An antibody Fv against UPF0235 protein A2384_04735

Our target was the UPF0235 protein A2384_04735. Its binding site brought together an N-terminal helix, a central stretch of helix and loop, and a leucine-rich C-terminal tail, with several positively charged side chains nearby.

The target sequence: MFDSLIAELAEKGIVRFFVRARPGAQRTEATEKMDDESIKISVAAPPEGGKANAALIKFLAKEFTVPAANVKIVSGKTARMKLVQIRLLGL

The starting antibody: VH: EVQLVESGGGLVKPGGSLRLSCAASGFTSNTPFMHWVRQTPEKRLEWVATIYVKSGATYFPDSVKGRFTISRDNAKNSLYLQMNSLRAEDTAVYYCARTALSDDGDTPLGMDVWGQGTTVTVSS VL: DIVMTQTPLSLSVTPGQPASISCKSSQRLDDSDLPAYLNWYLQKPGQSPQLLIYYVSNRASGVPDRFSGSGSGTDFTLKISRVEAEDVGVYYCMQMRTLVKTFGGGTKVEIK

Computed backbone of the complex, before any changes:
């Protein structure tokens, strides 16, 4: 699901992409790559208190094998559509 | 326990080639990057190659770019450094190293595991 | 490339006394979003480098609490509160802010 984004990160040292977050799921997983290139991700955390955002960040950090600090929601922290940035730093 | 063991060092004439190997054991999925770092006779440490394990992408400083290649054999858990067009200034002890993430995945540990090194001497 | 400058080049310390090593970078290693990726290594005589401090101030596994790191921006410090005989060797700082990793020139610590 993330292979093209990982390749862009490796080439440019940075990648930005849209995530459609679905909180309250049983497990955190990428479920679909949309026609607009956004990634639908179900999140095993409630939406309130920033818990879904924290779980999303940890999931993406593991998928890209980068520190959680290198994964940032740069826009849409309170929205279902989030702009995520990943940087290839400190490695 | 992660262990790295380098081999393949030796004496080579300028313009020659040499291939270094790094055998890894005890490797974990929390290893985003593997590296080659060299130590000159003056005891300076110089980074010379990195591979991003997830993508296979490779990175080099300008001093060796175009002359050195790094590769990984996933089946053997081995890392290689191919050195071509060697120069006297490439004389060094070559270390294999890896970067890991902390157990919670939040924090890069830096180059937390190093091998014992293998000596490359480039001399007429 | 980010140039890393260590001072002093060498340090001769009476056992039990403190030691302090400075590492300065030619560019900031942190920003509002990211902390500094600055590490410290010790190379004991006849050994390969070993990680002491990562992420400015975190001790690696097994590193005694007499070692501490601090700093921000371009200025970083390693302190040894009480130098012991086993602390002899060359200390290096390293930045991993960029994919081009660079090391300081080293600080030799010895017992007098």
């Amino acid at each position: 699901m993330f292979d093209s984004l990982i390749a862009e990160l490796a080439e440019k040292g940075i990648v930005r992409f849209f995530v459609r977050a679905r909180p309250g799921a049983q497990r955190t997983e990428a479920t679909e790559k949309m026609d607009d290139e956004s990634i639908k991700i179900s999140v095993a955390a409630p939406p309130e208190g920033g818990k879904a955002n924290a779980a999303l960040i940890k999931f993406l950090a593991k998928e890209f094998t980068v520190p959680a600090a290198n994964v940032k929601i740069v826009s849409g922290k309170t929205a279902r559509m989030k702009l995520v940035q990943i940087r290839l730093l400190g490695l | 326990e992660v262990q790295l063991v380098e081999s393949g060092g030796g004496l080579v004439k300028p313009g020659g080639s040499l291939r270094l190997s790094c055998a890894a054991s005890g490797f974990t999925s929390n290893t985003p990057f593997m590296h080659w770092v060299r130590q000159t006779p003056e005891k300076r440490l110089e980074w010379v190659a990195t591979i991003y394990v997830k993508s296979g992408a490779t990175y080099f400083p300008d001093s060796v770019k175009g002359r050195f290649t790094i590769s990984r054999d996933n089946a053997k858990n081995s890392l290689y450094l191919q050195m071509n067009s060697l120069r006297a200034e490439d004389t060094a002890v070559y270390y294999c190293a890896r970067t890991a993430l902390s157990d919670d995945g939040d924090t890069p540990l830096g180059m937390d595991v190093w091998g014992q090194g293998t000596t490359v001497t480039v001399s007429s | 490339d980010i140039v890393m400058t260590q001072t002093p080049l060498s340090l001769s310390v009476t056992p039990g006394q403190p030691a302090s090593i400075s590492c300065k970078s030619s560019q900031r290693l942190d920003d509002s979003d990211l902390p500094a990726y600055l590490n410290w290594y010790l190379q004991k005589p006849g050994q390969s480098p070993q990680l002491l401090i990562y992420y400015v101030s975190n001790r690696a596994s097994g590193v005694p609490d007499r070692f501490s790191g601090s700093g921000s921006g371009t200025d970083f410090t390693l302190k040894i509160s009480r130098v012991e005989a086993e602390d002899v060797g060359v200390y290096y700082c390293m930045q991993m802010r960029t994919l081009v990793k660079t090391f300081g020139g080293g600080t030799k610590v010895e017992i007098k």

Every structure and binding outcome here was computed, and nothing was measured. Numbering runs sequentially along each chain, without an antibody numbering scheme.

At the start, heavy-chain Y52, K54 and Y59 met the target's first helix, while the third heavy-chain loop lay against target P67 and A68. Both chains gathered around the target's tail, L88 to L91. Each trial was compared with the reference, meaning the best design so far.

Trial 1. With heavy-chain Y52W and light-chain R97T, predicted binding was about the same, so the reference stayed. The tryptophan added target L9 to the tyrosine's packing partners but gave up a hydrogen bond to the target's F64 backbone. The threonine removed a positive charge near target R87. Gains and losses may have cancelled.

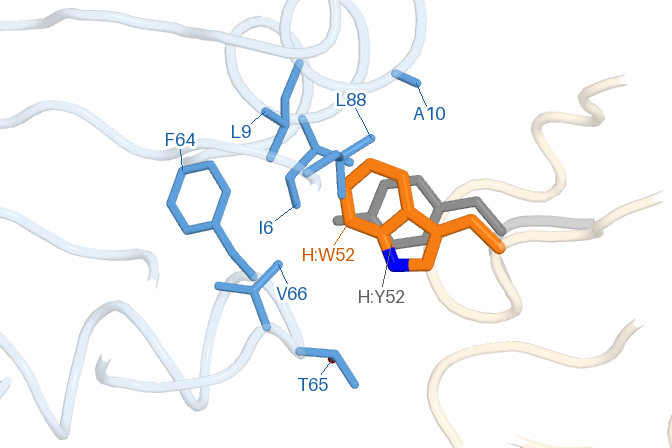
Heavy-chain Y52W near target I6, L9, A10, F64 and L88, with the old side chain gray, the new one orange and target residues blue. Each close-up shows one of several predicted models, with close polar atoms joined by dashes; some don't hold up in repeat predictions, and the text doesn't count them.

Trial 2. Light-chain D31W and D33Y were expected to reduce affinity and were dropped. Light-chain D33 had formed a salt bridge with target K72, and light-chain D31 had grazed target R87. The variant could not be placed reliably, but removing acids beside these basic residues plausibly cost some attraction.

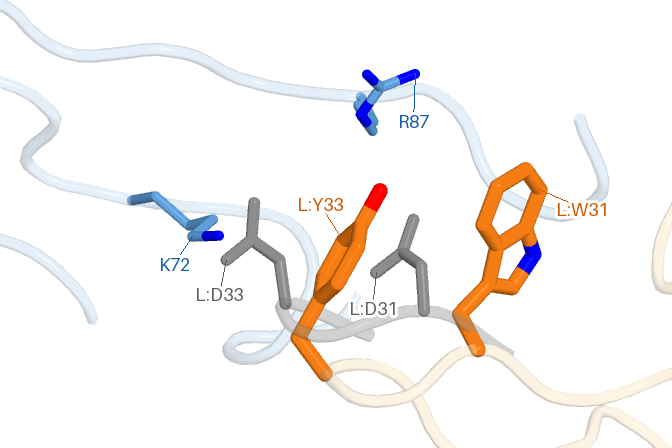
Light-chain D31W and D33Y with target K72 and R87.

Trial 3. Heavy-chain P32T and Y52Q made the modelled interaction much weaker, and neither was kept. The proline had rested on target T65, and the tyrosine on target A10 and L88. Polar replacements may have covered that surface poorly, though there was no dependable structure to check.

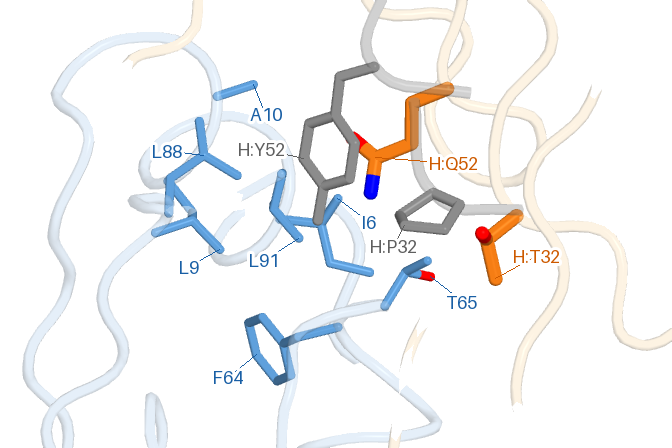
Heavy-chain P32T and Y52Q with target A10, F64, T65 and L88.

Trial 4. Heavy-chain P32Q with light-chain M96W was predicted to destabilize the complex, and the reference stood. The methionine had lain against target G90 and L91, its backbone bonded to that of G90. The new arrangement was uncertain, so either crowding there or loss of the proline's contact with target T65 could have mattered.

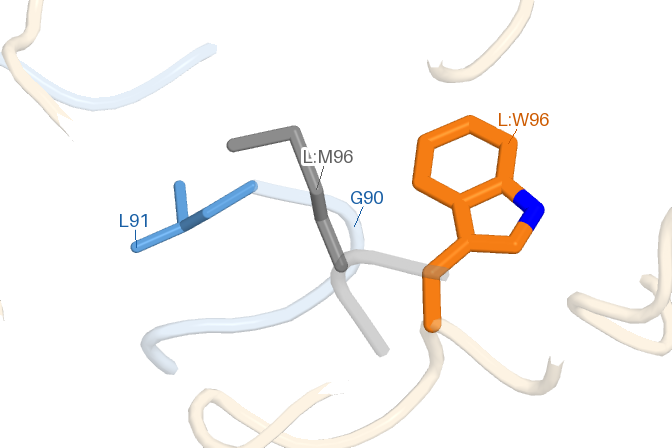
Light-chain M96W with target G90 and L91.

Trial 5. Heavy-chain S29F and light-chain L34M left expected affinity essentially unchanged and were set aside. Heavy-chain position 29 had no lasting contact in either form. The leucine had packed against target A69, R87 and L89, whereas methionine only brushed A69 and R87. Light-chain Y37 lost its hydrogen bond to target N70, perhaps offset by a new salt bridge from light-chain D33 to target R87.

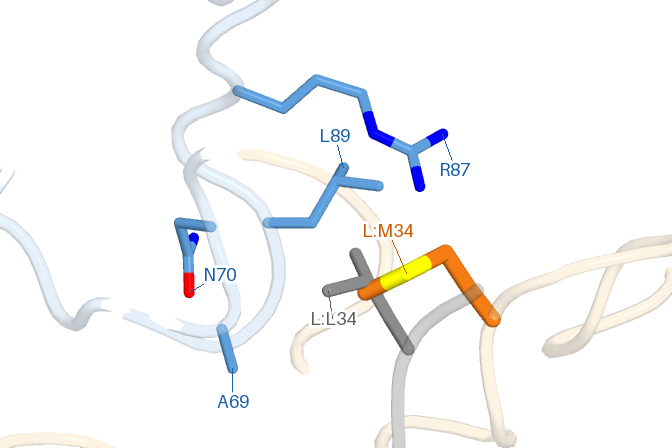
Light-chain L34M with target A69, N70, R87 and L89.

Trial 6. Heavy-chain D104Y made little difference to predicted binding and was not retained. Aspartate and tyrosine each only skimmed target K58, which suggests that this position contributed little in that loop arrangement.

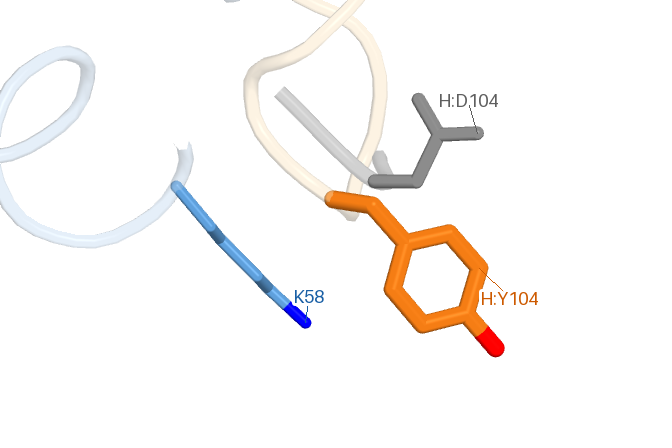
Heavy-chain D104Y with target K58.

Trial 7. The design with heavy-chain Y59R and L101S was predicted to bind far more weakly and was discarded. The tyrosine had donated a hydrogen bond to the target's A10 backbone, and the leucine had covered target P67. Serine offers much less nonpolar surface, but without a trustworthy structure, this trial could not separate the edits.

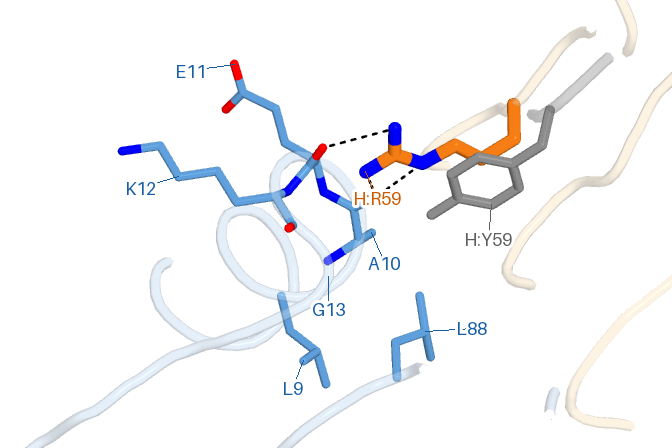
Heavy-chain Y59R with target A10, E11 and L88.

Trial 8. Heavy-chain D106L and P108Y, with light-chain M96N, were predicted to stabilize the complex, and all became part of the reference. The tyrosine kept the proline's contacts with target P67 and G90, reached target V66 and L91, and hydrogen-bonded to the target's T65 backbone. The asparagine bonded to the backbone of target G90 and L91, while the leucine made only glancing contact. The tyrosine's wider reach is an appealing explanation, but the credit belongs to the combination.

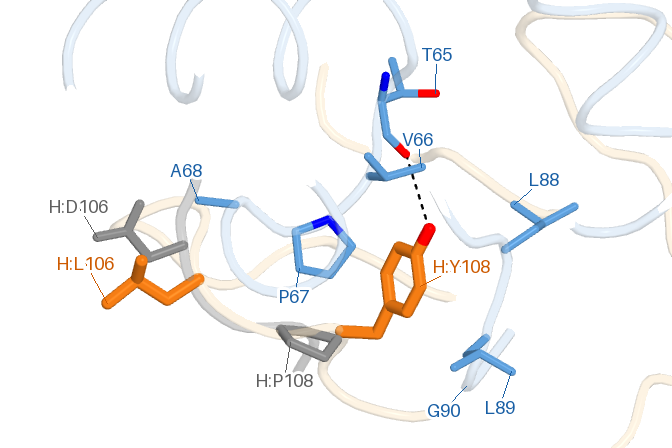
Heavy-chain P108Y and D106L with target T65, V66, P67, A68 and G90.

Trial 9. With heavy-chain Y52W and light-chain N96S, the modelled interaction got stronger, and both were carried forward. The larger ring spread across target I6, L9, A10 and L88, a hydrophobic patch, and hydrogen-bonded to target T65 instead of F64. The serine held target G90 through a bond between backbones. Recall that this tryptophan had come with no gain in trial 1, where it lacked the T65 bond, so the accompanying edits probably mattered.

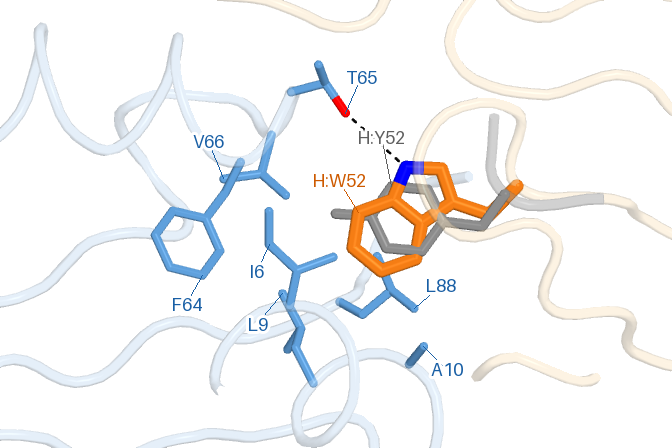
Heavy-chain Y52W with target I6, L9, A10, T65 and L88.

Trial 10. Heavy-chain W52L and Y59W, with light-chain L34D, were expected to reduce affinity sharply and were rejected. No reliable complex emerged. The edits removed the broad ring from the hydrophobic patch, took away the hydroxyl near target A10, and put a charge where leucine had met target R87 and L89. Any of these could have contributed.

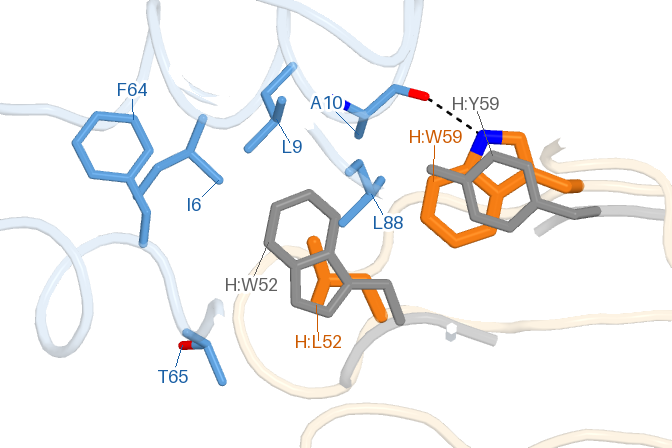
Heavy-chain W52L and Y59W with target I6, L9, A10 and L88.

Trial 11. Heavy-chain T99Y left the modelled interaction about as strong as before, and the reference held. Like threonine, tyrosine touched target L91, and it added a hydrogen bond to the target's G90 backbone. However, heavy-chain Y108 lost its own contact with target L91, so the rings may have competed for space.

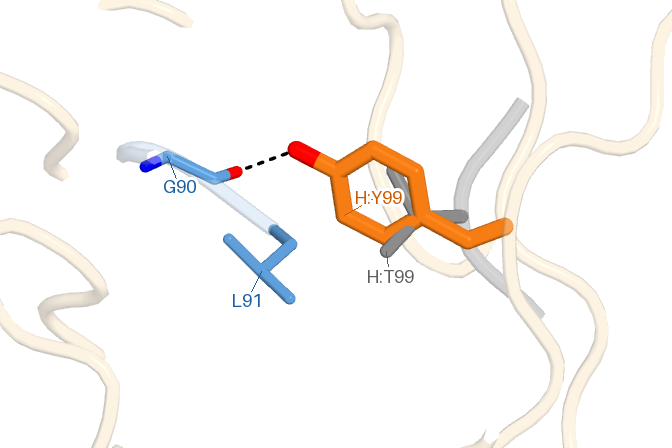
Heavy-chain T99Y with target G90 and L91.

Trial 12. Heavy-chain L106D, a return to the starting residue, was expected to enhance affinity and entered the reference. Leucine had packed against target K58, K62 and A68, with a backbone bond to A68, whereas aspartate only grazed target K58, P67 and A68. Those contacts do not explain the gain, although longer-range attraction to the lysines might.

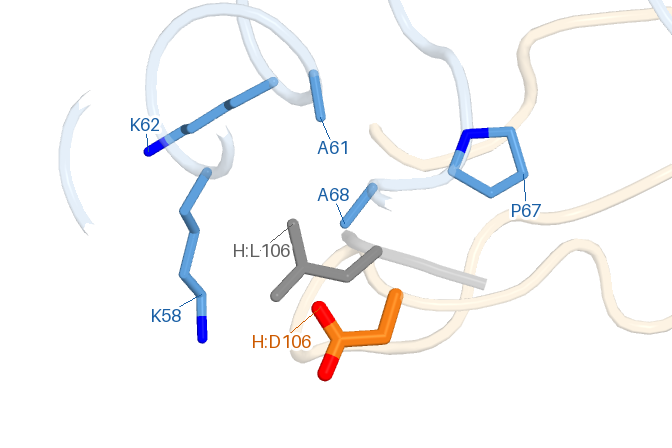
Heavy-chain L106D with target K58, K62, P67 and A68.

Trial 13. With heavy-chain W52Y and light-chain S96R, the design was predicted to bind about equally well, and neither edit was adopted. Tyrosine gave up target L9 and T65 but recovered the bond to the target's F64 backbone. Arginine kept a bond to target G90 and reached target L91, while the light chain lost contacts with target N70 and R87. Evidently a long, flexible side chain could fit beside the tail.

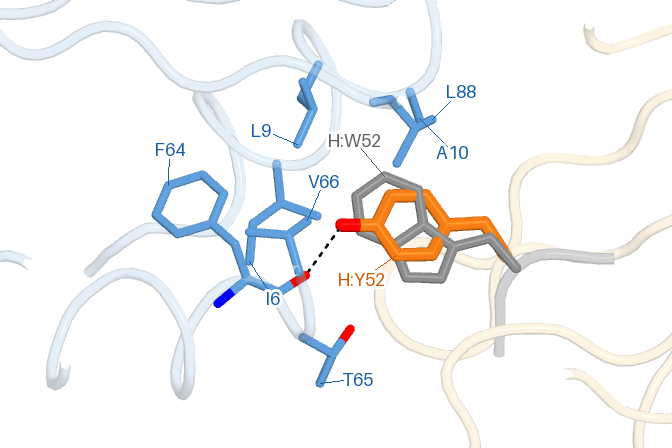
Heavy-chain W52Y with target I6, L9, A10, F64 and L88.

Trial 14. Heavy-chain Y59R, this time alone, was predicted to destabilize the complex severely and was dropped. Arginine still bonded to the target's A10 backbone and added a bond to that of E11, while light-chain L99 lost contact with target L91. These changes hardly account for so large an effect, but the result suggests that this edit could have driven the loss in trial 7.

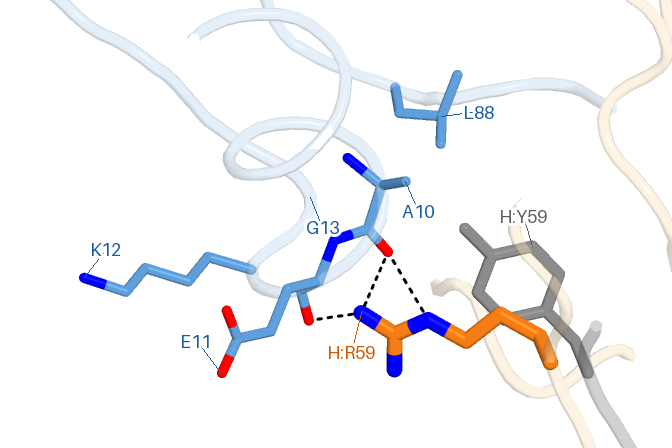
Heavy-chain Y59R with target A10, E11, K12 and L88.

Trial 15. Heavy-chain L101Y and Y108K, with light-chain R97W, made the modelled interaction weaker, so the reference remained. The lysine found no stable partner where tyrosine had spanned the target's central loop and tail. The new heavy-chain Y101 traded target P67 for V66, and the tryptophan only brushed target R87 and L89. Losing the spanning ring was a likely cost, though it was not tested alone.

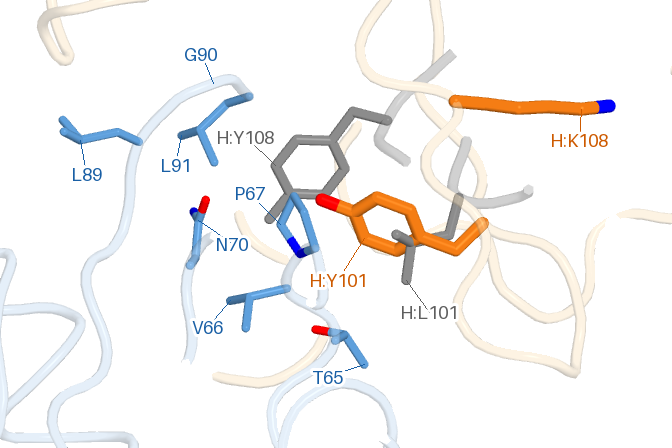
Heavy-chain Y108K and L101Y with target T65, V66, P67, G90 and L91.

Trial 16. The design with heavy-chain D106L and light-chain S96W was predicted to bind much more weakly and was not kept. The leucine regained contact with target K58 and A68 but undid the edit favored in trial 12. Tryptophan lay against target G90 and L91 without the serine's hydrogen bonding, and heavy-chain Y108 lost contact with target G90. A rigid, bulky ring may have disturbed the seating of the tail.

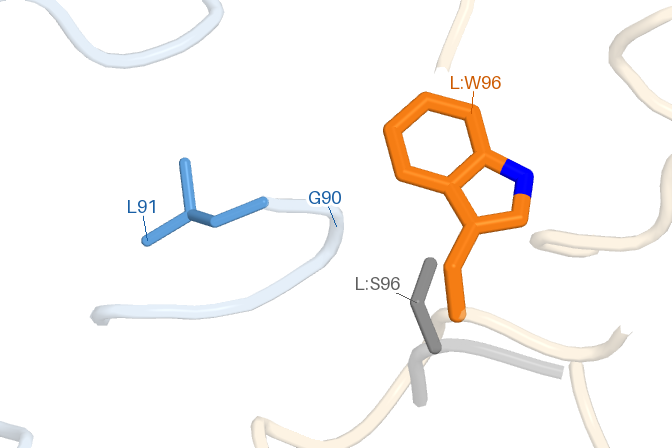
Light-chain S96W with target G90 and L91.

Trial 17. Heavy-chain F33Y had no clear effect on expected affinity, and the phenylalanine stayed. Either ring packed against target L88 and L91, and the added hydroxyl found no hydrogen bond to the target. Other binder residues gained contact with target L88, perhaps balancing what heavy-chain Y108 lost at target T65 and V66.

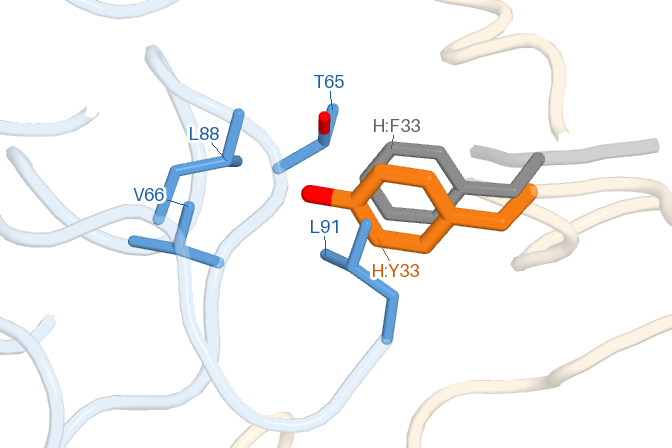
Heavy-chain F33Y with target T65, V66, L88 and L91.

Trial 18. With heavy-chain D106L and L109P, the design was predicted to bind more tightly and became the reference. The new leucine lay along target K58 and K62, whose side chains have nonpolar stems, and the proline reached target G90 from a position that had lacked steady contact. Heavy-chain D104 gained a salt bridge to target K58, and heavy-chain H35 and Y59 picked up target L91 and L88, respectively. Meanwhile, heavy-chain L101 let go of target T65 and P67, and heavy-chain Y108 lost its bond to T65. Since aspartate had beaten leucine in trial 12, the proline probably rearranged the loop and changed what suited it.

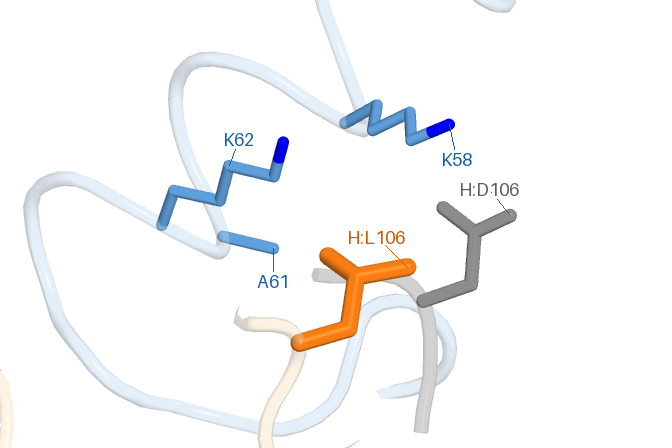
Heavy-chain D106L with target K58, A61 and K62, the old binder laid onto the new pose.

That design was the best overall, predicted to bind far more tightly than the start, with a confidently modelled interface. It carried heavy-chain Y52W, D106L, P108Y and L109P, and light-chain M96S.

Its sequence: VH: EVQLVESGGGLVKPGGSLRLSCAASGFTSNTPFMHWVRQTPEKRLEWVATIWVKSGATYFPDSVKGRFTISRDNAKNSLYLQMNSLRAEDTAVYYCARTALSDDGLTYPGMDVWGQGTTVTVSS VL: DIVMTQTPLSLSVTPGQPASISCKSSQRLDDSDLPAYLNWYLQKPGQSPQLLIYYVSNRASGVPDRFSGSGSGTDFTLKISRVEAEDVGVYYCMQSRTLVKTFGGGTKVEIK

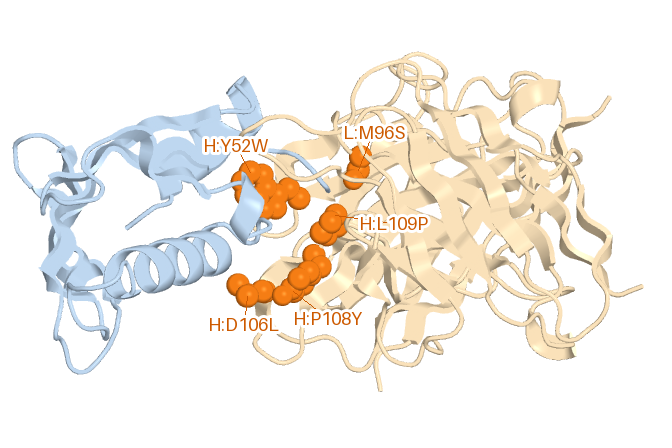
The whole final complex, with the target pale blue, the binder pale orange and side chains that differ from the start as orange spheres.

So what did this target want from a binder? The predictions favored aromatic cover for the patch formed by target I6, L9, A10 and L88, with tryptophan or tyrosine at heavy-chain 52 and tyrosine at heavy-chain 59. They favored enclosing the target's tail with heavy-chain F33 and light-chain Y37 and L99, while light-chain 96 hydrogen-bonded to target G90. Serine filled that role in the best design, though methionine, asparagine and arginine were also accommodated.

Around the target's lysines, the favored design placed acids, with light-chain D33 at target K72 and heavy-chain D104 at target K58, although the latter had been replaceable earlier. The third heavy-chain loop was best judged as a unit. Within it, aspartate was preferred at 106 in a direct comparison, yet leucine served well alongside P109. In that final arrangement, heavy-chain T107 held target T65 to P67, and heavy-chain Y108 was no longer among the main contacts.

The clearest thing to avoid was arginine at heavy-chain 59. With less certainty, because the edits came in groups, the predictions also disfavored tryptophan at light-chain 96, nonaromatic residues at heavy-chain 52, polar replacements for heavy-chain P32, lysine at heavy-chain 108, and aromatic rings in place of light-chain D31 and D33.